# Side-chain preferences of a minibinder against a Thermotoga ureidoglycolate hydrolase

The starting design is a 92-residue helical minibinder that rests its first and third helices against ureidoglycolate hydrolase from an unclassified Thermotoga.

Target sequence: MNTRLLTPSADIFAPFGSLIQMPSEKATVSTEFFDYWHNVCDLSSLEMKEPVVGFLRVVKREFVLNKMEKHVLSDEIFIPLTGYGVFSLCPAENDPSKEPDKITHFFIGSESAFLLRKGTWHWAPYPLTDEMRFLIIVDKATVERDIHIVEFETPVRIL

Starting binder sequence: GVVELPEDLLVEVVEVLRENGENPDEDDPAGVIARLTRVQERLQEAMREIREEDGDDEDAQQVLRNARQILRAIARALQRVRRRERRRRRRQ

Backbone model:
Amino acid sequence: MNTRLLTPSADIFAPFGSLIQMPSEKATVSTEFFDYWHNVCDLSSLEMKEPVVGFLRVVKREFVLNKMEKHVLSDEIFIPLTGYGVFSLCPAENDPSKEPDKITHFFIGSESAFLLRKGTWHWAPYPLTDEMRFLIIVDKATVERDIHIVEFETPVRIL
Amino acid sequence: GVVELPEDLLVEVVEVLRENGENPDEDDPAGVIARLTRVQERLQEAMREIREEDGDDEDAQQVLRNARQILRAIARALQRVRRRERRRRRRQ
Repeated sequence: MNTRLLTPSADIFAPFGSLIQMPSEKATVSTEFFDYWHNVCDLSSLEMKEPVVGFLRVVKREFVLNKMEKHVLSDEIFIPLTGYGVFSLCPAENDPSKEPDKITHFFIGSESAFLLRKGTWHWAPYPLTDEMRFLIIVDKATVERDIHIVEFETPVRIL
Repeated sequence: GVVELPEDLLVEVVEVLRENGENPDEDDPAGVIARLTRVQERLQEAMREIREEDGDDEDAQQVLRNARQILRAIARALQRVRRRERRRRRRQ
């Protein structure tokens, strides 16, 4: 069994999208008490016609992946609020139900938010804590018109 | 090349955290503490090696930030195991 479990870095995450994190360059505004970086992620440049904020709560469960989903009309941002866990992703050009070795698992916490490029296969993260909570930024129509699911004949064990 | 944590280390850390982090084995708390401590020490050593080999590299610094996040997860798990063991001993 080939388990691809990594920490998210810019180069490793690139097939799936990009990371939103504290920049290394000089802050836009800096004072004795805070640093602020403006426009770390420009939402107007994303594939996201009518962005809304959703709230995702996931509870601890067995580390078995039975299906994955994608959105082909919208980019999607996962902003972790609490907890630690594993985020399973597959590039848009692959079919994870037929190519499970193309699935990458990332250890995630609050160090980064995750911009998934439209078409990226994903599933609700798997908490290592009792739960994880996220804000989600995605197009308003996604839930009604833009959920594409593949189900796996053979479940993928994350570990 | 790409700077990464050793994959076998990360798998071990995740397995230990999944099995023992929030709901530790009540029958062997010393064993749980030992396993968490071992992965903590291995992670710290991997981080030292990355600092020595690639300390100024931006990709290396990103890996180190992720590693510190993992260290915080291990510390949280250790704290929970020790707190739970203190409560059990008071009941005995």

Helix 1 lays Leu10, Val11, Val14 and Leu17 across a largely hydrophobic surface that includes the target's strand residues Leu5 and Leu6 and loop residues Leu128 and Leu159. Helix 3 makes more polar contacts, following the target's loops around Pro8 and Ser110 and passing over its Tyr84 and Phe107. All structures and binding effects described here are computed predictions, not measurements.

## 1. Q69V

The first step replaces Gln69 in helix 3, which lies against the target's Tyr84, Phe107 and Gly109 and hydrogen-bonds to the backbone of Ser110 and Glu111. The variant is a poorer predicted binder and is set aside. Val69 touches only target Glu111, which loses its salt bridge with binder Arg65. Valine is probably too short and nonpolar to engage this loop.

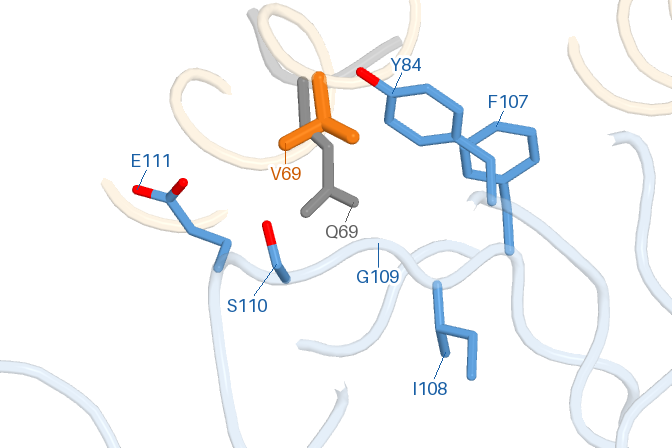
Q69V beside target Tyr84, Phe107, Ser110 and Glu111, with the old side chain gray, the new one orange and target residues blue. Throughout, dashed lines are the polar contacts of just the one model drawn; the text follows the consensus of the predictions, so the two can differ.

## 2. E15V

Glu15, in helix 1, rests against target Leu159. Valine is predicted to be tolerated, without a gain, so glutamate stays. Val15 only grazes Leu159, while binder Val11 now reaches it, perhaps compensating.

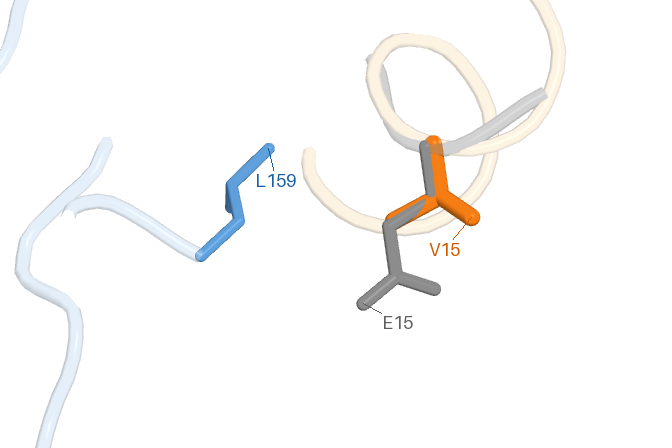
E15V next to target Leu159.

## 3. L10Q, Q69E and A73S

Leu10 in helix 1 covers target Leu5, Leu6 and Thr7. In helix 3, Gln69 bonds to the target's Ser110 loop and Ala73 meets its Tyr84. With all three swapped, predicted affinity decreases sharply, and the starting design stands. The variant cannot be placed reliably, so its contacts are unknown. Adding polarity and charge against hydrophobic surfaces is a plausible cause, though no single swap can be blamed.

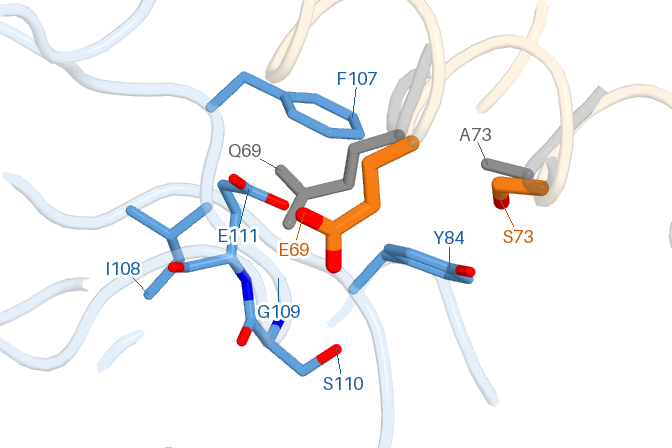
Q69E and A73S laid onto the earlier pose, near target Tyr84, Phe107 and Glu111.

## 4. E7V, L10W and E15V

These swaps all fall in helix 1, where Glu7 hydrogen-bonds to the backbone of target Leu5, Leu10 covers the same strand, and Glu15 meets target Leu159. The combination is predicted to be severely damaging and is dropped. No dependable binding arrangement emerges. Since E15V alone is tolerated, suspicion falls on the removal of Glu7's hydrogen bond, the bulk of tryptophan, or both.

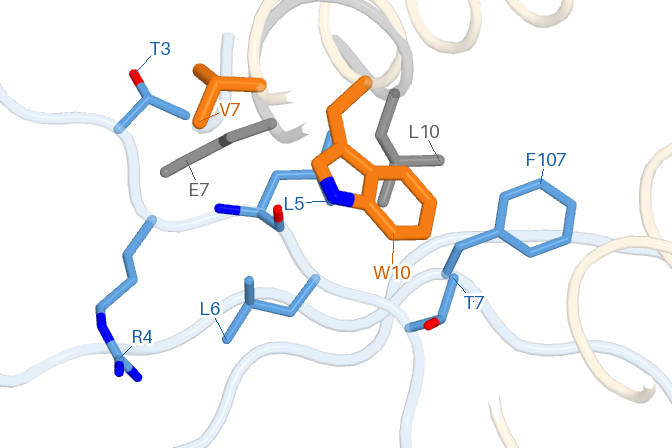
L10W and E7V superimposed on the earlier pose, with target Thr3 to Thr7 and Phe107.

## 5. V11R

Val11, in helix 1, touches target Leu5. With arginine here, predicted affinity increases, and the variant becomes the best design so far. Arg11 keeps the Leu5 contact and hydrogen-bonds to the backbone of target Thr3 and Ile158. Its aliphatic stem apparently stands in for valine, while its guanidinium group bridges the two ends of the target chain.

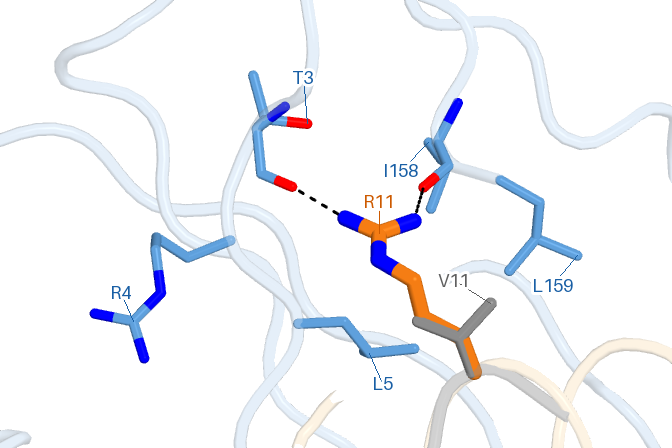
V11R among target Thr3, Leu5, Ile158 and Leu159.

## 6. R18A

Farther along helix 1, Arg18 leans on target Phe63 and Leu159. Shortening it to alanine leaves predicted affinity about the same, and the swap is not kept. Ala18 retains Phe63, gives up Leu159 and forms a hydrogen bond from its backbone to target Lys60. The long side chain seems dispensable, or its loss is offset.

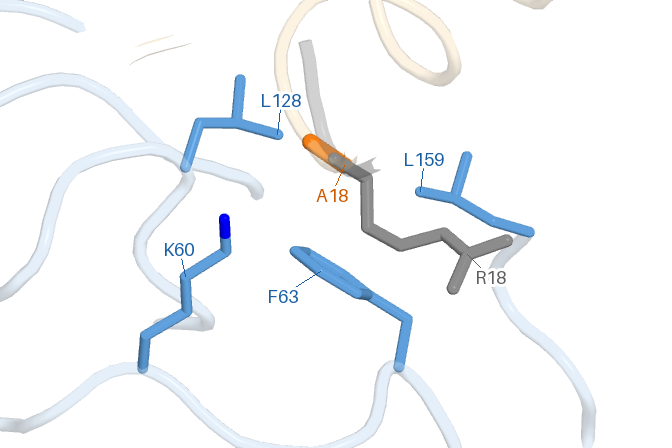
R18A with target Lys60, Phe63, Leu128 and Leu159.

## 7. I70V

Ile70, in helix 3, sits against target Phe107, and valine trims it by one carbon. The modelled interface improves, so Val70 joins Arg11 in the best design so far. Val70 still meets Phe107, and binder Arg76 regains a contact with target Thr129. A smaller residue may let the helix settle more comfortably, although the contacts do not establish this.

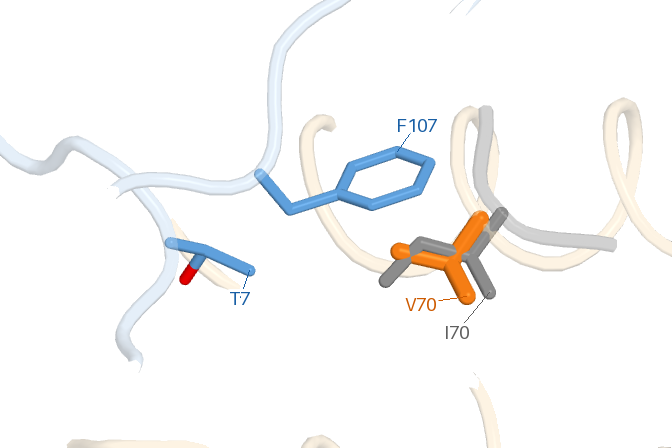
I70V beside target Thr7 and Phe107.

## 8. E7F, V70F and A73M

Binder Glu7 now forms a salt bridge with target Arg4 as well as its backbone bond to Leu5. Val70 and Ala73 both touch target Phe107, and Ala73 also meets Tyr84. Enlarging all three gives a far poorer predicted binder, which is discarded. Its placement is uncertain. Crowding beneath helix 3 would fit the preceding step, but losing Glu7's polar bonds could also be responsible.

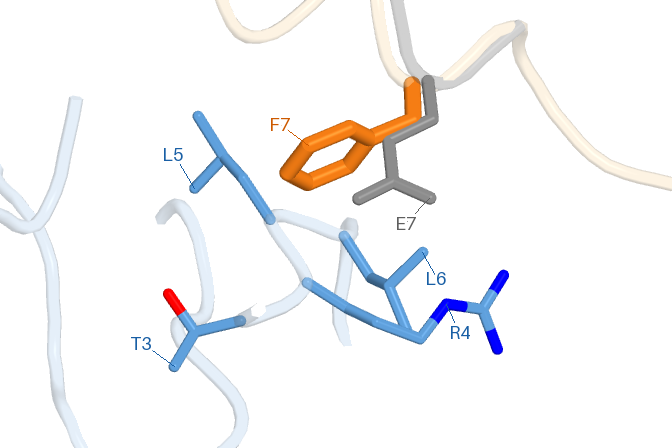
E7F laid onto the earlier pose, alongside target Thr3 to Leu6.

## 9. R80K

Arg80, late in helix 3, pairs with target Asp130. Lysine is predicted to be tolerated but offers no advantage, and arginine remains. Lys80 has no lasting contact with the target, which suggests that this peripheral salt bridge contributes little.

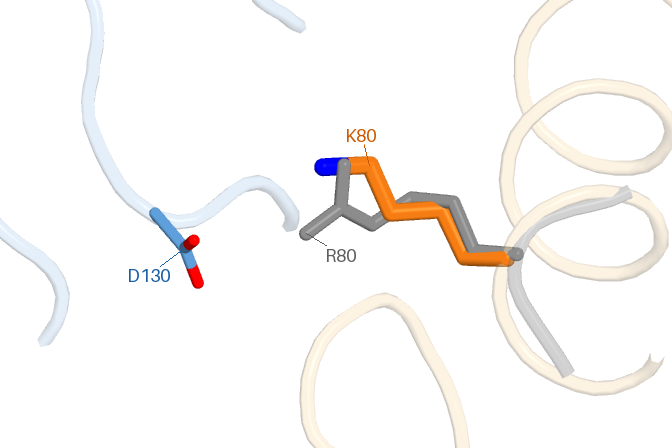
R80K near target Asp130.

## 10. R18A with Val70 present

Arg18 still contacts target Phe63 and Leu159 when alanine is tried again. Predicted affinity is essentially unchanged, and Arg18 stays. As before, Ala18 touches Phe63 and bonds through its backbone to target Lys60, although binder Glu7 loses its hydrogen bond to target Leu5. The repeat supports the view that position 18 does not need a long side chain.

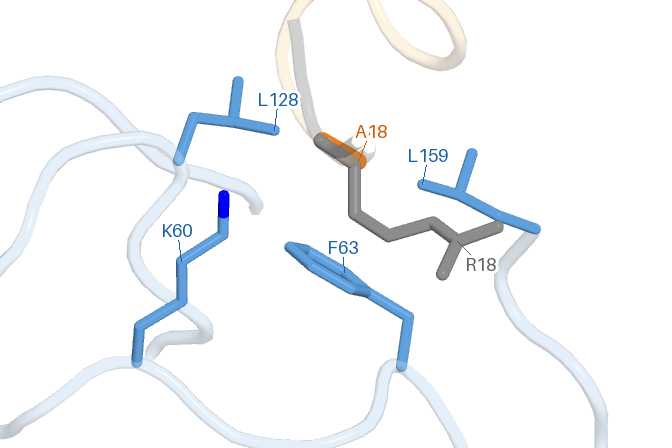
R18A amid target Lys60, Phe63, Leu128 and Leu159.

## 11. E22Q

At the end of helix 1, Glu22 touches target Thr129 and Asp130, hydrogen-bonding to the latter's backbone despite their like charges. With glutamine the modelled interface neither improves nor deteriorates appreciably, so the swap is left behind. Gln22 makes no persistent contact. Relief from repulsion may balance the lost interactions.

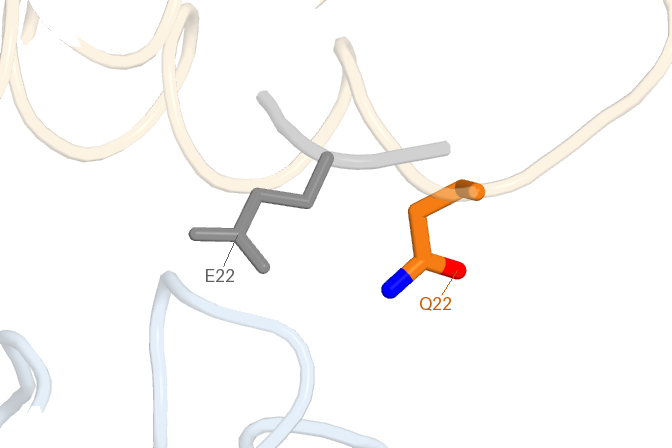
E22Q with the old binder laid onto the new pose and no target residue close enough to draw.

## 12. L17M, R18W and R72F

In helix 1, Leu17 meets target Leu128 and Arg18 meets Phe63 and Leu159; in helix 3, Arg72 forms a salt bridge with target Glu111. The modelled interface deteriorates greatly, and none of the swaps is retained. Met17 keeps Leu128, and Trp18 extends its contacts to target Lys60, Arg61, Glu62 and Leu128. Phe72, however, merely brushes target Tyr84, and binder Gln69 parts from Phe107. Losses along helix 3 may outweigh the added contacts, or tryptophan may itself displace the binder.

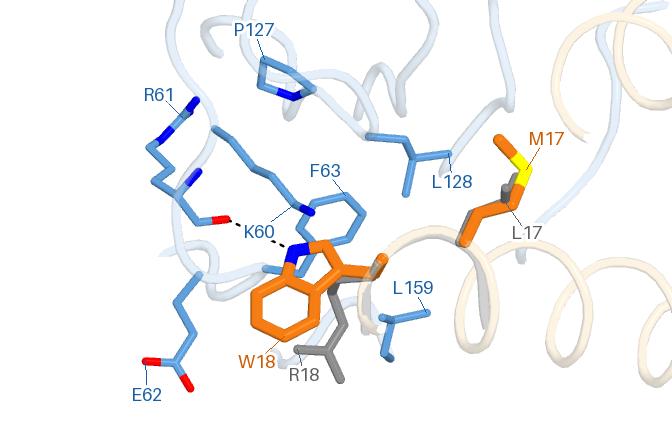
R18W and L17M with target Lys60 to Phe63, Leu128 and Leu159.

## 13. R11H, E22R and R76K

Binder Arg11 bridges target Thr3 and Ile158, Glu22 lies by Thr129 and Asp130, and Arg76 in helix 3 touches Tyr84 and Thr129. Together these swaps are predicted to be damaging, and they are rejected. His11 contacts target Leu5 and Leu159 without the backbone bonds, Arg22 finds no stable partner, and Lys76 scarcely reaches Tyr84. Losing the Arg11 bridge is a likely contributor, though it is not isolated here.

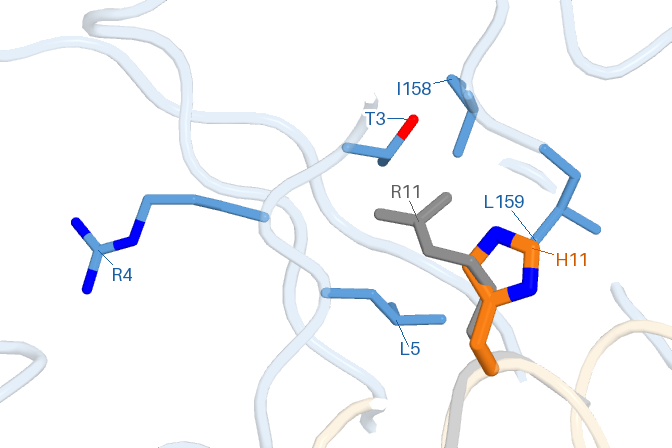
R11H among target Thr3, Leu5, Ile158 and Leu159.

## 14. E7Y, E58Q and R72V

Binder Glu7 engages target Arg4, Leu5 and Leu6. In helix 3, Glu58 hydrogen-bonds to target Ser24 and Arg72 pairs with Glu111. Predicted affinity decreases steeply, leaving the best design so far unchanged. No trustworthy pose is available to inspect, but removing charged partners from both helices may explain the decline.

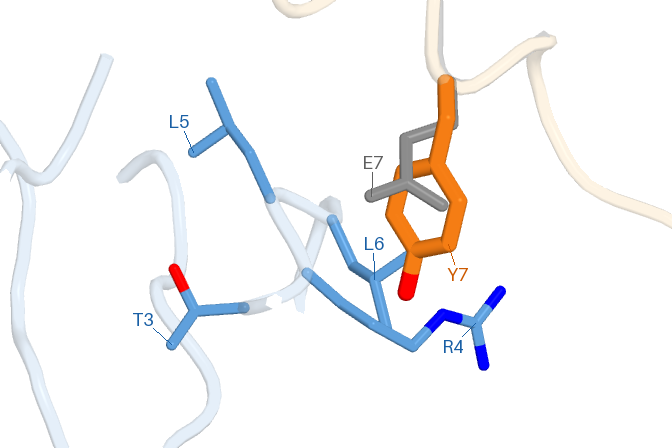
E7Y superimposed on the earlier pose, beside target Thr3 to Leu6.

## 15. L5P, E52A and Q69V

The binder's own Leu5, in a loop, grazes target Thr7, while Glu52 in helix 2 has no regular target contact. Gln69 bonds to the target backbone from Gly109 to Glu111. This variant is a much poorer predicted binder and is not carried forward. Pro5 and Ala52 remain as uninvolved as their predecessors, whereas Val69 touches target Tyr84 and Glu111 without the hydrogen bonds. The first step implicates Q69V, but proline may also disturb helix 1, since binder Glu4 and Glu7 lose their salt bridges to target Arg4.

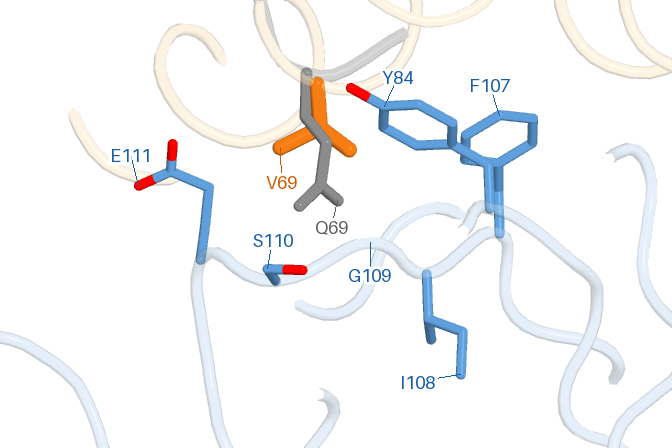
Q69V against target Tyr84 and Phe107 to Glu111.

## 16. G21V, E22L and N23Y

These swaps lie where helix 1 turns into a loop. Gly21 and Asn23 make no sustained contact, and Glu22 sits by target Thr129 and the like-charged Asp130. The combination is predicted to be advantageous and is kept. Val21 rests on target Leu128 and Thr129, with its backbone bonded to Lys60. Leu22 lies along target Lys60, Arg61 and Glu62, and Tyr23 hydrogen-bonds to Glu62, which also gains a salt bridge with binder Arg18. The benefit probably comes from extending the interface onto this loop, but cannot be assigned to one swap.

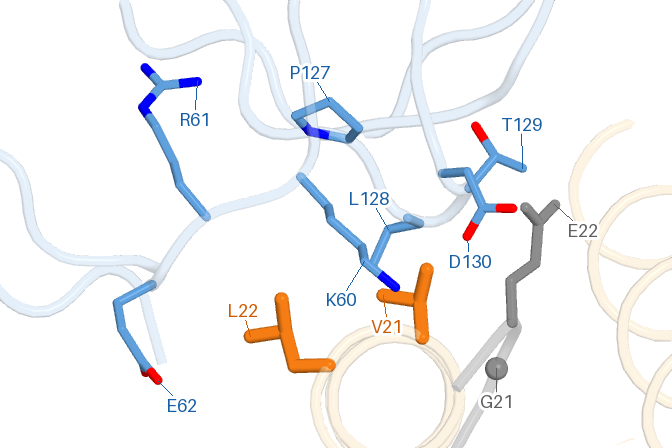
E22L and G21V with the old binder laid onto the new pose, near target Lys60 to Glu62 and Pro127 to Asp130.

## The final design and what the target favors

The best design overall carries V11R, G21V, E22L, N23Y and I70V. It is a far better predicted binder than the start, with a confidently modelled interface.

Final binder sequence: GVVELPEDLLREVVEVLRENVLYPDEDDPAGVIARLTRVQERLQEAMREIREEDGDDEDAQQVLRNARQVLRAIARALQRVRRRERRRRRRQ

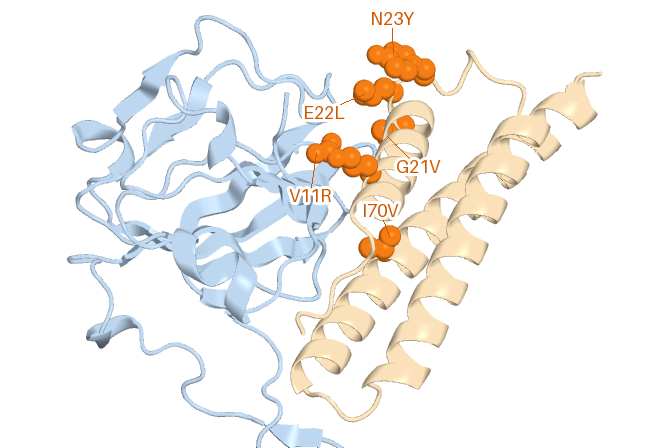
The final complex, with the target pale blue, the binder pale orange and side chains that differ from the start as orange spheres.

Along helix 1, the predictions favor aliphatic residues at binder positions 10, 14 and 17 over the target's leucine-rich surface, together with polar side chains that reach its backbone. Arg11 has the clearest support, while the case for Glu7 and Leu10 rests on combined swaps and that for Val14 on contacts alone. At the helix's end, hydrophobic residues at 21 and 22 and tyrosine at 23 are favored as a group. Positions 15 and 18 accept smaller residues with little predicted change.

Along helix 3, the predictions favor glutamine at 69 to hydrogen-bond with the target's Gly109 to Glu111 loop, and compact residues at 70 and probably 73 against its Phe107 and Tyr84. Arg72 may be worth preserving opposite target Glu111, whereas Arg80's salt bridge appears optional. The changes to avoid are valine at 69 and combinations that strip the polar anchors at 7, 11 or 72, or add bulk or polarity at the close hydrophobic contacts of 10, 70 and 73.